The target is a bacterial ribonuclease P protein component.

Target sequence: MLVLSLEADSASSTVLLALPRNCRLLKPGDFRRVFSSGKRSADVYFTVLARNNGLGRARLGLAISKKRCRRAVDRNHLKRLIRESFRESQTLLSGMDIVVLNKRFIPETRNRRYFVSLSKHWRVLIEKCGQSSPF

Starting antibody Fv, with heavy (HC) and light (LC) chains each numbered sequentially: VH: QVQLVQSGAEVKKPGASVKVSCKAFGYISLKVYIHWVRQAPGQGLEWVGWINIKNGDTNYAQKFQGRVTMTRDTSISTAYMELSRLRSDDTAVYYCARPIVGRPAFDIWGQGTMVTVSS VL: DIQMTQSPSSVSASVGDRVTIACRASESIDKDLNWYQQRPGKAPQLLIYAASNLHSGVPSRFSGSGSGTDFTLTINSLQPEDFATYYCQQIYDYPLTFGGGTKLEIK

Folding the sequences together gives this model.
């Protein structure tokens, strides 16, 4: 069984770019399928895994580790950035289950660098999963 | 135009396995999901799982995990569902079905394959 | 698992009648609901997807409505060929699940 890390403290955030519930990975089984057979893209900021889901929408799971990012404020910042980037690309990501894992936190990284990183990961994974149409 | 044709009826004993085939005719290569749905006599519909024919990815209902294996042979546009360690309550008509573009709504169904499990 | 409850389990009606079939989800499924018709001895046929969208070739006497947990299929001006069992299906989350069916009998 893969180690699944869901940050429960994120429920207290007051500023959520809320994804509808049907666009979120919430169940351990969904995470497990992405971890076991997903395509991978990684850089210094993130590891991103993606798998075709057989649904008509994209779904996002976050595995933002306290070990790699000690401060809750920084973890919540990353989560917000990831959700915003995902929402902007949601149509292109349709039919994919995606899990974003953080790497070791790098202080003083500008938001633009995270967005560029995530945009590149989305493009790579769309290509790697491209044999699997949204439906 | 697009048609799903399944293999013939099967009679099996408890503990055996069955492998049902589903051949696609007129299938566009980019529409690659095949779902399996079963219906016990006089009962409702139950989703078993899907296979992506292009890459072989599968998703099974937890109830069947460990007993069902879905495979495909892309050279003949055929999907397969194998169910092992059969029990009498596996007696059902097994359908393959194709979803419409963009969601798992099944617009094309095979004719069904009756699988009877009896001692 | 998301449970789908259909009511009534059976209904008898005359040609020309209006029939309404209900489907309730155990949790909100947005509009991720399909309706199927199954005639005796035949595979199911798609009637409606996304709660209210009529599938190609389906007569306009069929309509669907609802969102969240409560959904309906309506058949206006019932025809003899509408004798069948009707199933709803949620596609919000896996496993995909069907309602128990509603058998429509024509008098």
């Amino acid at each position: 069984m893969l180690v699944l890390s869901l940050e429960a403290d994120s429920a207290s955030s007051t500023v959520l770019l809320a994804l509808p519930r049907n666009c979120r990975l919430l169940k351990p089984g969904d995470f497990r399928r992405v971890f076991s057979s997903g395509k991978r893209s990684a850089d210094v900021y993130f590891t991103v895994l993606a798998r075709n889901n057989g649904l008509g929408r994209a779904r996002l799971g976050l595995a933002i580790s306290k070990k790699r990012c000690r401060r809750a404020v920084d973890r919540n910042h990353l989560k917000r950035l990831i959700r915003e980037s995902f929402r902007e690309s949601q149509t292109l990501l349709s039919g994919m289950d995606i899990v974003v894992l953080n790497k070791r936190f790098i202080p003083e990284t500008r938001n633009r660098r995270y967005f560029v990183s995530l945009s590149k990961h989305w493009r790579v994974l769309i290509e790697k999963c491209g044999q699997s149409s949204p439906f | 135009q697009v048609q799903l044709v399944q293999s013939g009826a099967e009679v099996k004993k408890p503990g055996a396995s069955v492998k049902v085939s589903c051949k696609a005719f007129g299938y566009i290569s980019l529409k690659v999901y095949i779902h399996w749905v079963r219906q016990a006599p006089g009962q409702g519909l139950e989703w078993v799982g899907w296979i992506n024919i292009k890459n072989g990815d599968t998703n099974y209902a937890q109830k069947f995990q460990g007993r069902v294996t879905m495979t495909r042979d892309t050279s003949i546009s055929t999907a397969y569902m194998e169910l092992s360690r059969l029990r009498s309550d596996d007696t059902a008509v097994y359908y393959c079905a194709r979803p419409i573009v963009g969601r798992p709504a099944f617009d094309i169904w095979g004719q069904g394959t009756m699988v009877t499990v009896s001692s | 698992d998301i449970q789908m409850t259909q009511s009534p389990s059976s209904v008898s009606a005359s040609v020309g009648d209006r029939v309404t079939i209900a489907c309730r989800a155990s949790e909100s499924i947005d509009k991720d609901l399909n309706w199927y018709q199954q005639r005796p001895g035949k595979a199911p046929q798609l009637l409606i997807y996304a709660a209210s969208n009529l599938h190609s070739g389906v007569p306009s006497r069929f309509s669907g409505s609802g969102s969240g947990t409560d959904f309906t299929l309506t058949i206006n001006s019932l025809q003899p060929e509408d004798f069948a069992t009707y199933y709803c299906q949620q596609i919000y989350d896996y496993p995909l699940t069907f309602g128990g069916g509603t058998k429509l009998e024509i008098k």

All structures and binding outcomes here come from computation, not measurement.

Mutating HC arginine 103 to isoleucine, in CDR-H3, leaves predicted binding about the same. The arginine has no steady target contact, and isoleucine only grazes target Gly56. LC Asp30 gains a hydrogen bond to target Asn22 without evident benefit, so the starting design remains the incumbent.

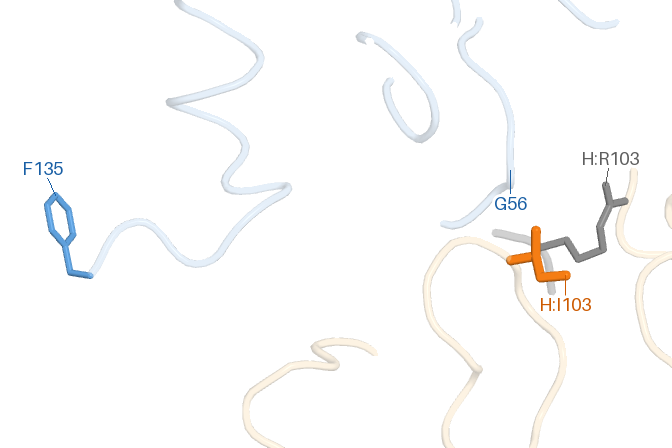
HC arginine 103 to isoleucine near target Gly56 and Phe135, with the old side chain gray, the new one orange and target residues blue. The close-ups each come from a single predicted structure, whose polar contacts are dashed; the text counts only contacts that most of the models share.

HC asparagine 52 to tyrosine, in CDR-H2, is far superior by the score and becomes the incumbent. Where asparagine only brushes target Asn52, tyrosine rests against it and hydrogen-bonds to the backbone of target Gly130. The pose shifts: HC Tyr33 and HC Asn55 also engage target Asn52, and LC Asp30 bonds to target Asn22. The gain plausibly comes from a ring that offers a broad packing face while carrying a hydroxyl beyond asparagine's reach.

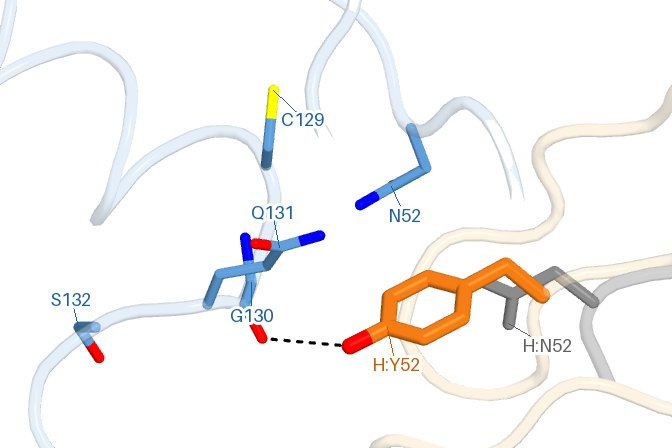
HC asparagine 52 to tyrosine, with target Asn52 and Cys129 through Ser132.

With HC arginine 103 changed to lysine, the modelled interaction is essentially unchanged, and the incumbent stays. Both cationic side chains merely skim target Gly56. Nearby, HC Asp57 replaces HC Asn55 as a hydrogen-bond partner of target Asn52, apparently an even trade.

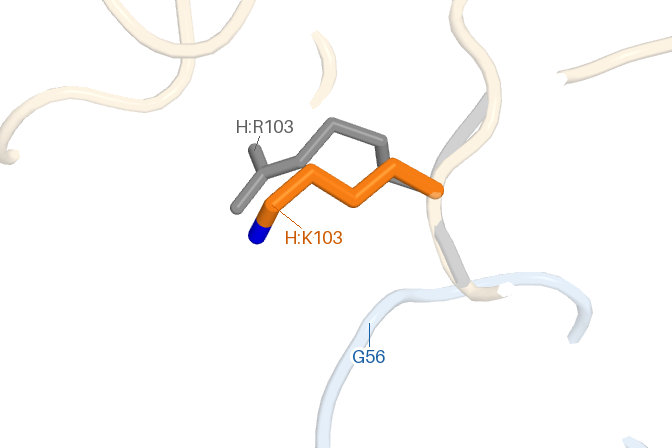
HC arginine 103 to lysine, beside target Gly56.

HC tryptophan 50 to serine, in CDR-H2, is predicted to impair binding and is dropped. The indole lies across target Asn52, Asn53 and Gly54, whereas serine holds no steady contact and is probably too small to cover this loop. HC Tyr33 also loses its packing against target Asn52, and a new contact between LC Tyr92 and target Arg57 does not compensate.

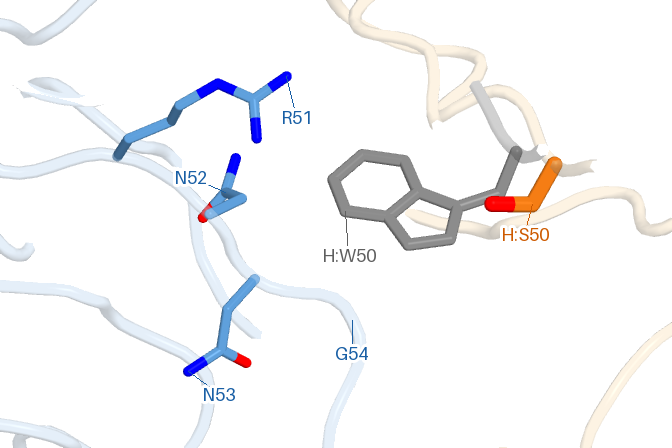
HC tryptophan 50 to serine, with target Arg51 through Gly54.

The modelled interaction gets much weaker on mutating HC proline 104 to tryptophan, in CDR-H3. Proline sits against target Leu55, while tryptophan meets target Gly56 instead. Losing a compact nonpolar contact, and perhaps proline's restraint on the loop, seems to outweigh gains at HC Tyr33, LC Tyr92 and LC Tyr94. Proline stays.

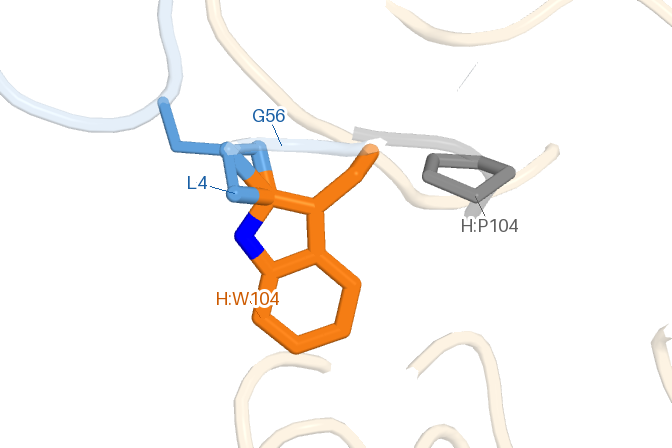
HC proline 104 to tryptophan near target Leu4 and Gly56, with the old binder laid onto the new pose.

HC tyrosine 52 to lysine gives a variant far inferior to the incumbent by the score. Lysine still lies against target Asn52 and even hydrogen-bonds to it, but the bond to the target Gly130 backbone disappears. HC Lys54 also leaves that glycine, and HC Tyr33 and HC Asn55 lose contacts with target Asn52. A flexible chain apparently cannot organize this patch as the ring does.

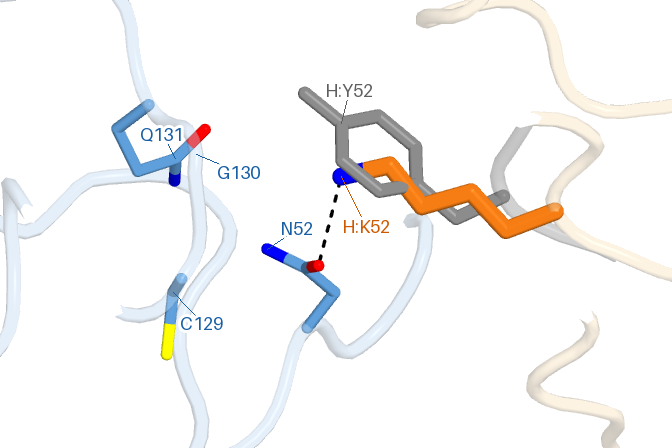
HC tyrosine 52 to lysine, among target Asn52, Cys129, Gly130 and Gln131.

Changing HC tryptophan 50 to glutamine is predicted to impair binding severely, so tryptophan is retained. Glutamine hydrogen-bonds to the backbone of target Asn53 but gives up the packing along target Asn52 to Gly54, and HC Tyr33 again comes away from target Asn52. A polar link looks like a poor substitute for the indole's flat surface.

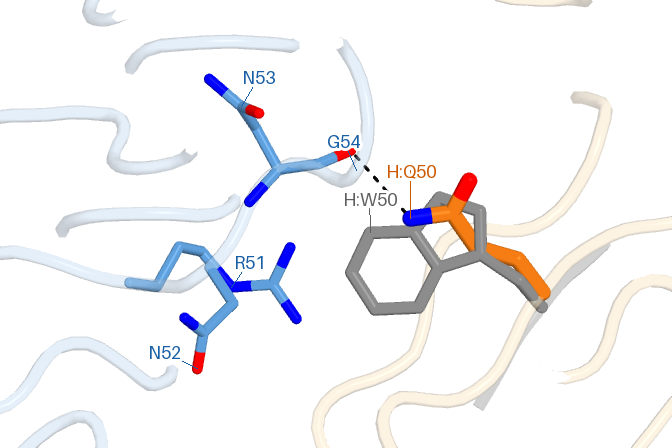
HC tryptophan 50 to glutamine, facing target Arg51 through Gly54.

HC proline 99 to leucine, in CDR-H3, makes the modelled interaction stronger and is carried forward. Proline has no stable contact here, while leucine reaches target Leu55, a natural hydrophobic pairing. In CDR-H1, HC Ser29 and HC Leu30 gain hydrogen bonds to the backbone of target Pro134, although HC Tyr33, HC Asn55 and LC Asp30 lose bonds elsewhere. The benefit may reflect both the direct contact and the hold on the target's C-terminal tail.

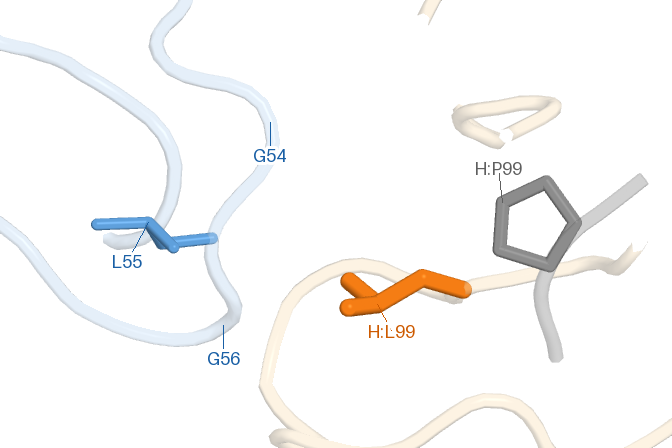
HC proline 99 to leucine, with target Gly54, Leu55 and Gly56.

The variant with HC tyrosine 33 to arginine, in CDR-H1, is far inferior by the score and is discarded. Tyrosine nestles against target Asn52 and Gly54 and hydrogen-bonds to target Gln131 and the target Gly95 backbone. The arginine variant cannot be placed reliably, so its contacts offer no explanation, though disruption of this network is a reasonable guess.

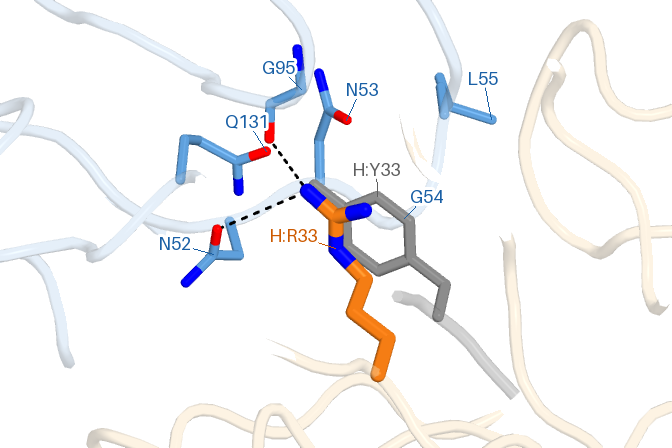
HC tyrosine 33 to arginine, with target Asn52 through Leu55, Gly95 and Gln131.

HC isoleucine 28 to threonine, also in CDR-H1, is about level with the incumbent by the score and is not adopted. Either side chain leans on target Phe135, suggesting that a smaller, more polar beta-branched residue suffices.

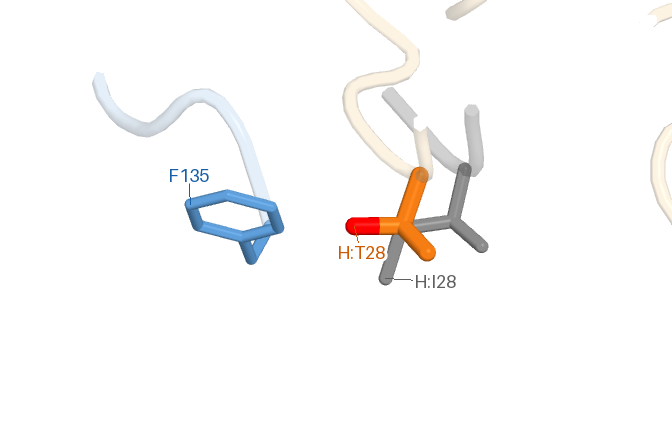
HC isoleucine 28 to threonine, next to target Phe135.

Repeated on the incumbent that now carries HC Leu99, HC tryptophan 50 to serine makes the modelled interaction much weaker. Tryptophan here covers target Asn52 to Gly54 and bonds to the target Asn53 backbone, while serine scarcely reaches target Gly54. HC Tyr33 and HC His35 pick up contacts with this loop, but HC Tyr33 loses its bond to target Gln131, and HC Asp57 its bond to target Asn52. The neighbors seem unable to replace the missing bulk.

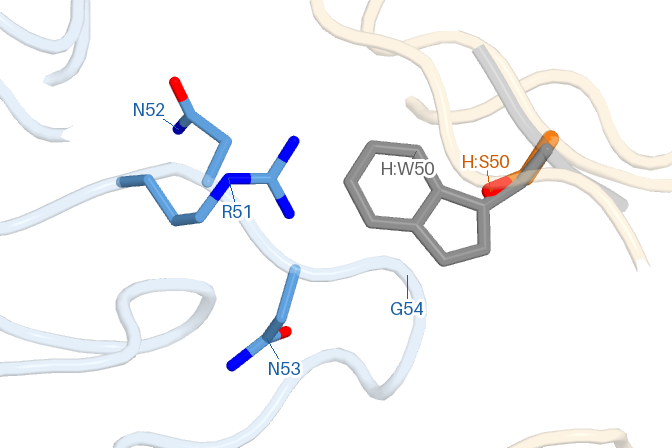
HC tryptophan 50 to serine, alongside target Arg51, Asn52, Asn53 and Gly54.

HC tyrosine 52 to isoleucine is predicted to impair binding greatly, and the incumbent stands. Isoleucine preserves packing against target Asn52, but it is shorter, has no hydroxyl, and loses tyrosine's hydrogen bonds to target Gly130 and Gln131. HC Ser29 and HC Leu30 also let go of target Pro134. As with lysine, touching target Asn52 without bridging to the tail appears insufficient.

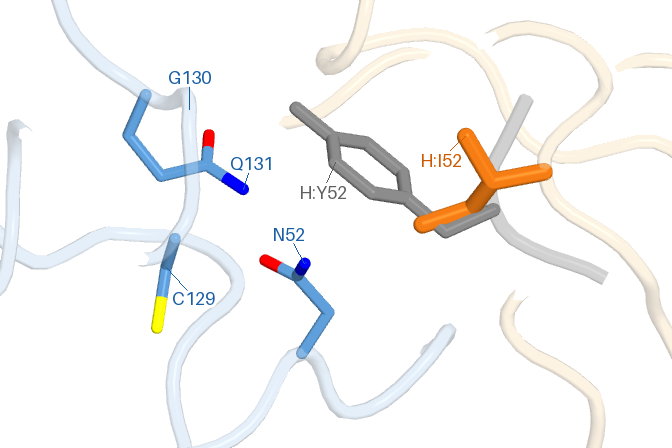
HC tyrosine 52 to isoleucine, with target Asn52 and Cys129 through Gln131.

LC tyrosine 94 to leucine, in CDR-L3, is predicted to improve binding and becomes the incumbent. Leucine keeps the contact with target Leu55 while giving up hydrogen bonds to target Lys27 and the backbone of target Asn53 and Gly54. HC Tyr33 now bonds to the target Asn53 backbone and HC His35 meets target Gly54, though LC Ile91 parts from target Leu55. The smaller aliphatic side chain may let the target loop settle against the heavy chain.

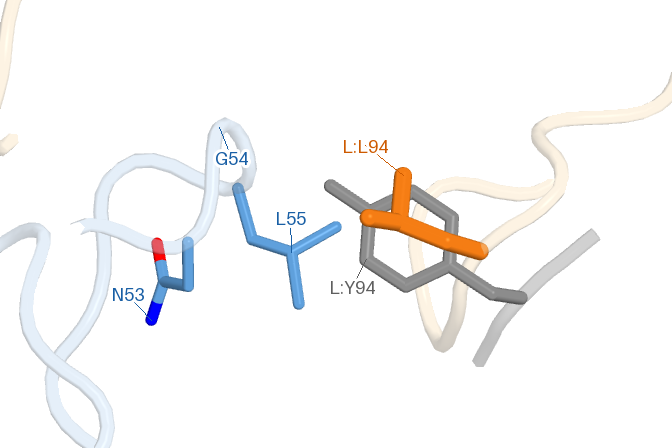
LC tyrosine 94 to leucine, near target Asn53, Gly54 and Leu55.

Predicted binding hardly moves with LC aspartate 32 to isoleucine, in CDR-L1, and aspartate is kept. A salt bridge to target Arg57 and a hydrogen bond to target Asn22 give way to packing against both residues. That packing, along with the lower cost of shedding water from a nonpolar group, may offset the lost polar bonds.

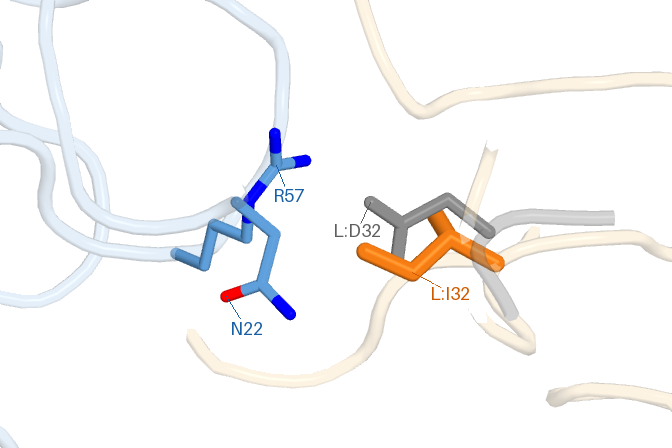
LC aspartate 32 to isoleucine, with target Asn22 and Arg57.

HC arginine 103 to glutamine is neither clearly superior nor inferior by the score, leaving the incumbent in place. Both residues make only glancing contact with target Gly56, and HC Tyr33 loses its bond to the target Asn53 backbone at no apparent cost. Charge at this position seems to matter little.

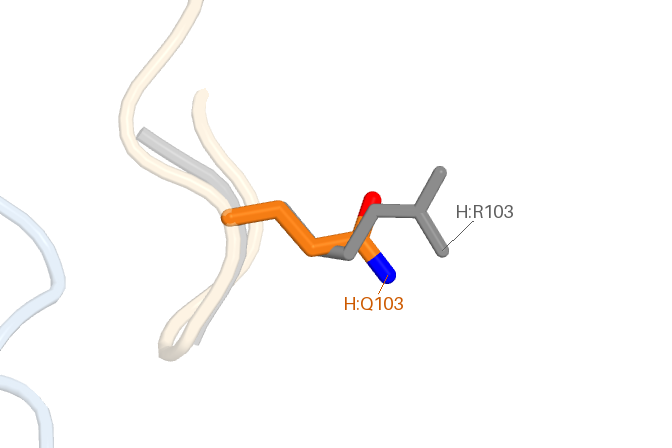
HC arginine 103 to glutamine, with no target residue close enough to draw.

The best design overall combines HC asparagine 52 to tyrosine, HC proline 99 to leucine and LC tyrosine 94 to leucine. It is far superior to the start by the score, and its interface is predicted with confidence.

Final sequences: VH: QVQLVQSGAEVKKPGASVKVSCKAFGYISLKVYIHWVRQAPGQGLEWVGWIYIKNGDTNYAQKFQGRVTMTRDTSISTAYMELSRLRSDDTAVYYCARLIVGRPAFDIWGQGTMVTVSS VL: DIQMTQSPSSVSASVGDRVTIACRASESIDKDLNWYQQRPGKAPQLLIYAASNLHSGVPSRFSGSGSGTDFTLTINSLQPEDFATYYCQQIYDLPLTFGGGTKLEIK

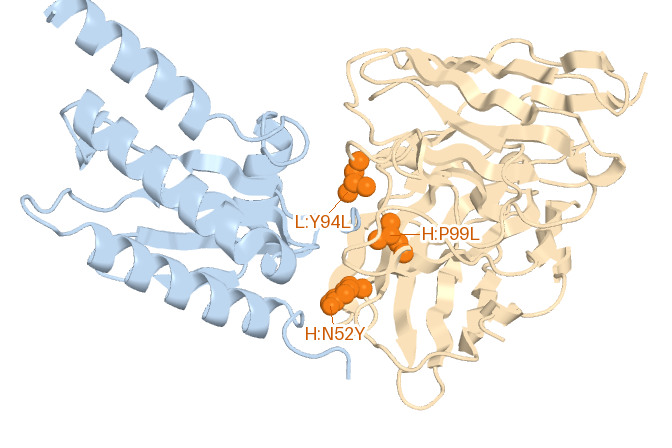
The final complex, with the target pale blue, the binder pale orange and side chains that differ from the start as orange spheres.

The predictions favor a binder that covers the target's Asn52 to Leu55 stretch while reaching its C-terminal tail. Aromatic residues appear to carry this interface: HC Trp50 spreads over the loop, HC Tyr33 adds packing and backbone hydrogen bonds, and HC Tyr52 bridges target Asn52 to target Gly130 and Gln131. Around target Leu55, they favor moderately sized nonpolar side chains, with leucine at HC 99 and LC 94 and proline retained at HC 104.

Acidic light-chain residues pair with target Lys27, Arg57 and Arg59, although LC 32 does about as well with nonpolar packing. HC 28 and HC 103 also tolerate the mutations tried. The changes to avoid, by these predictions, are small, aliphatic or flexible polar replacements for the key aromatics, even when they offer a new hydrogen bond, and a bulky ring at HC 104.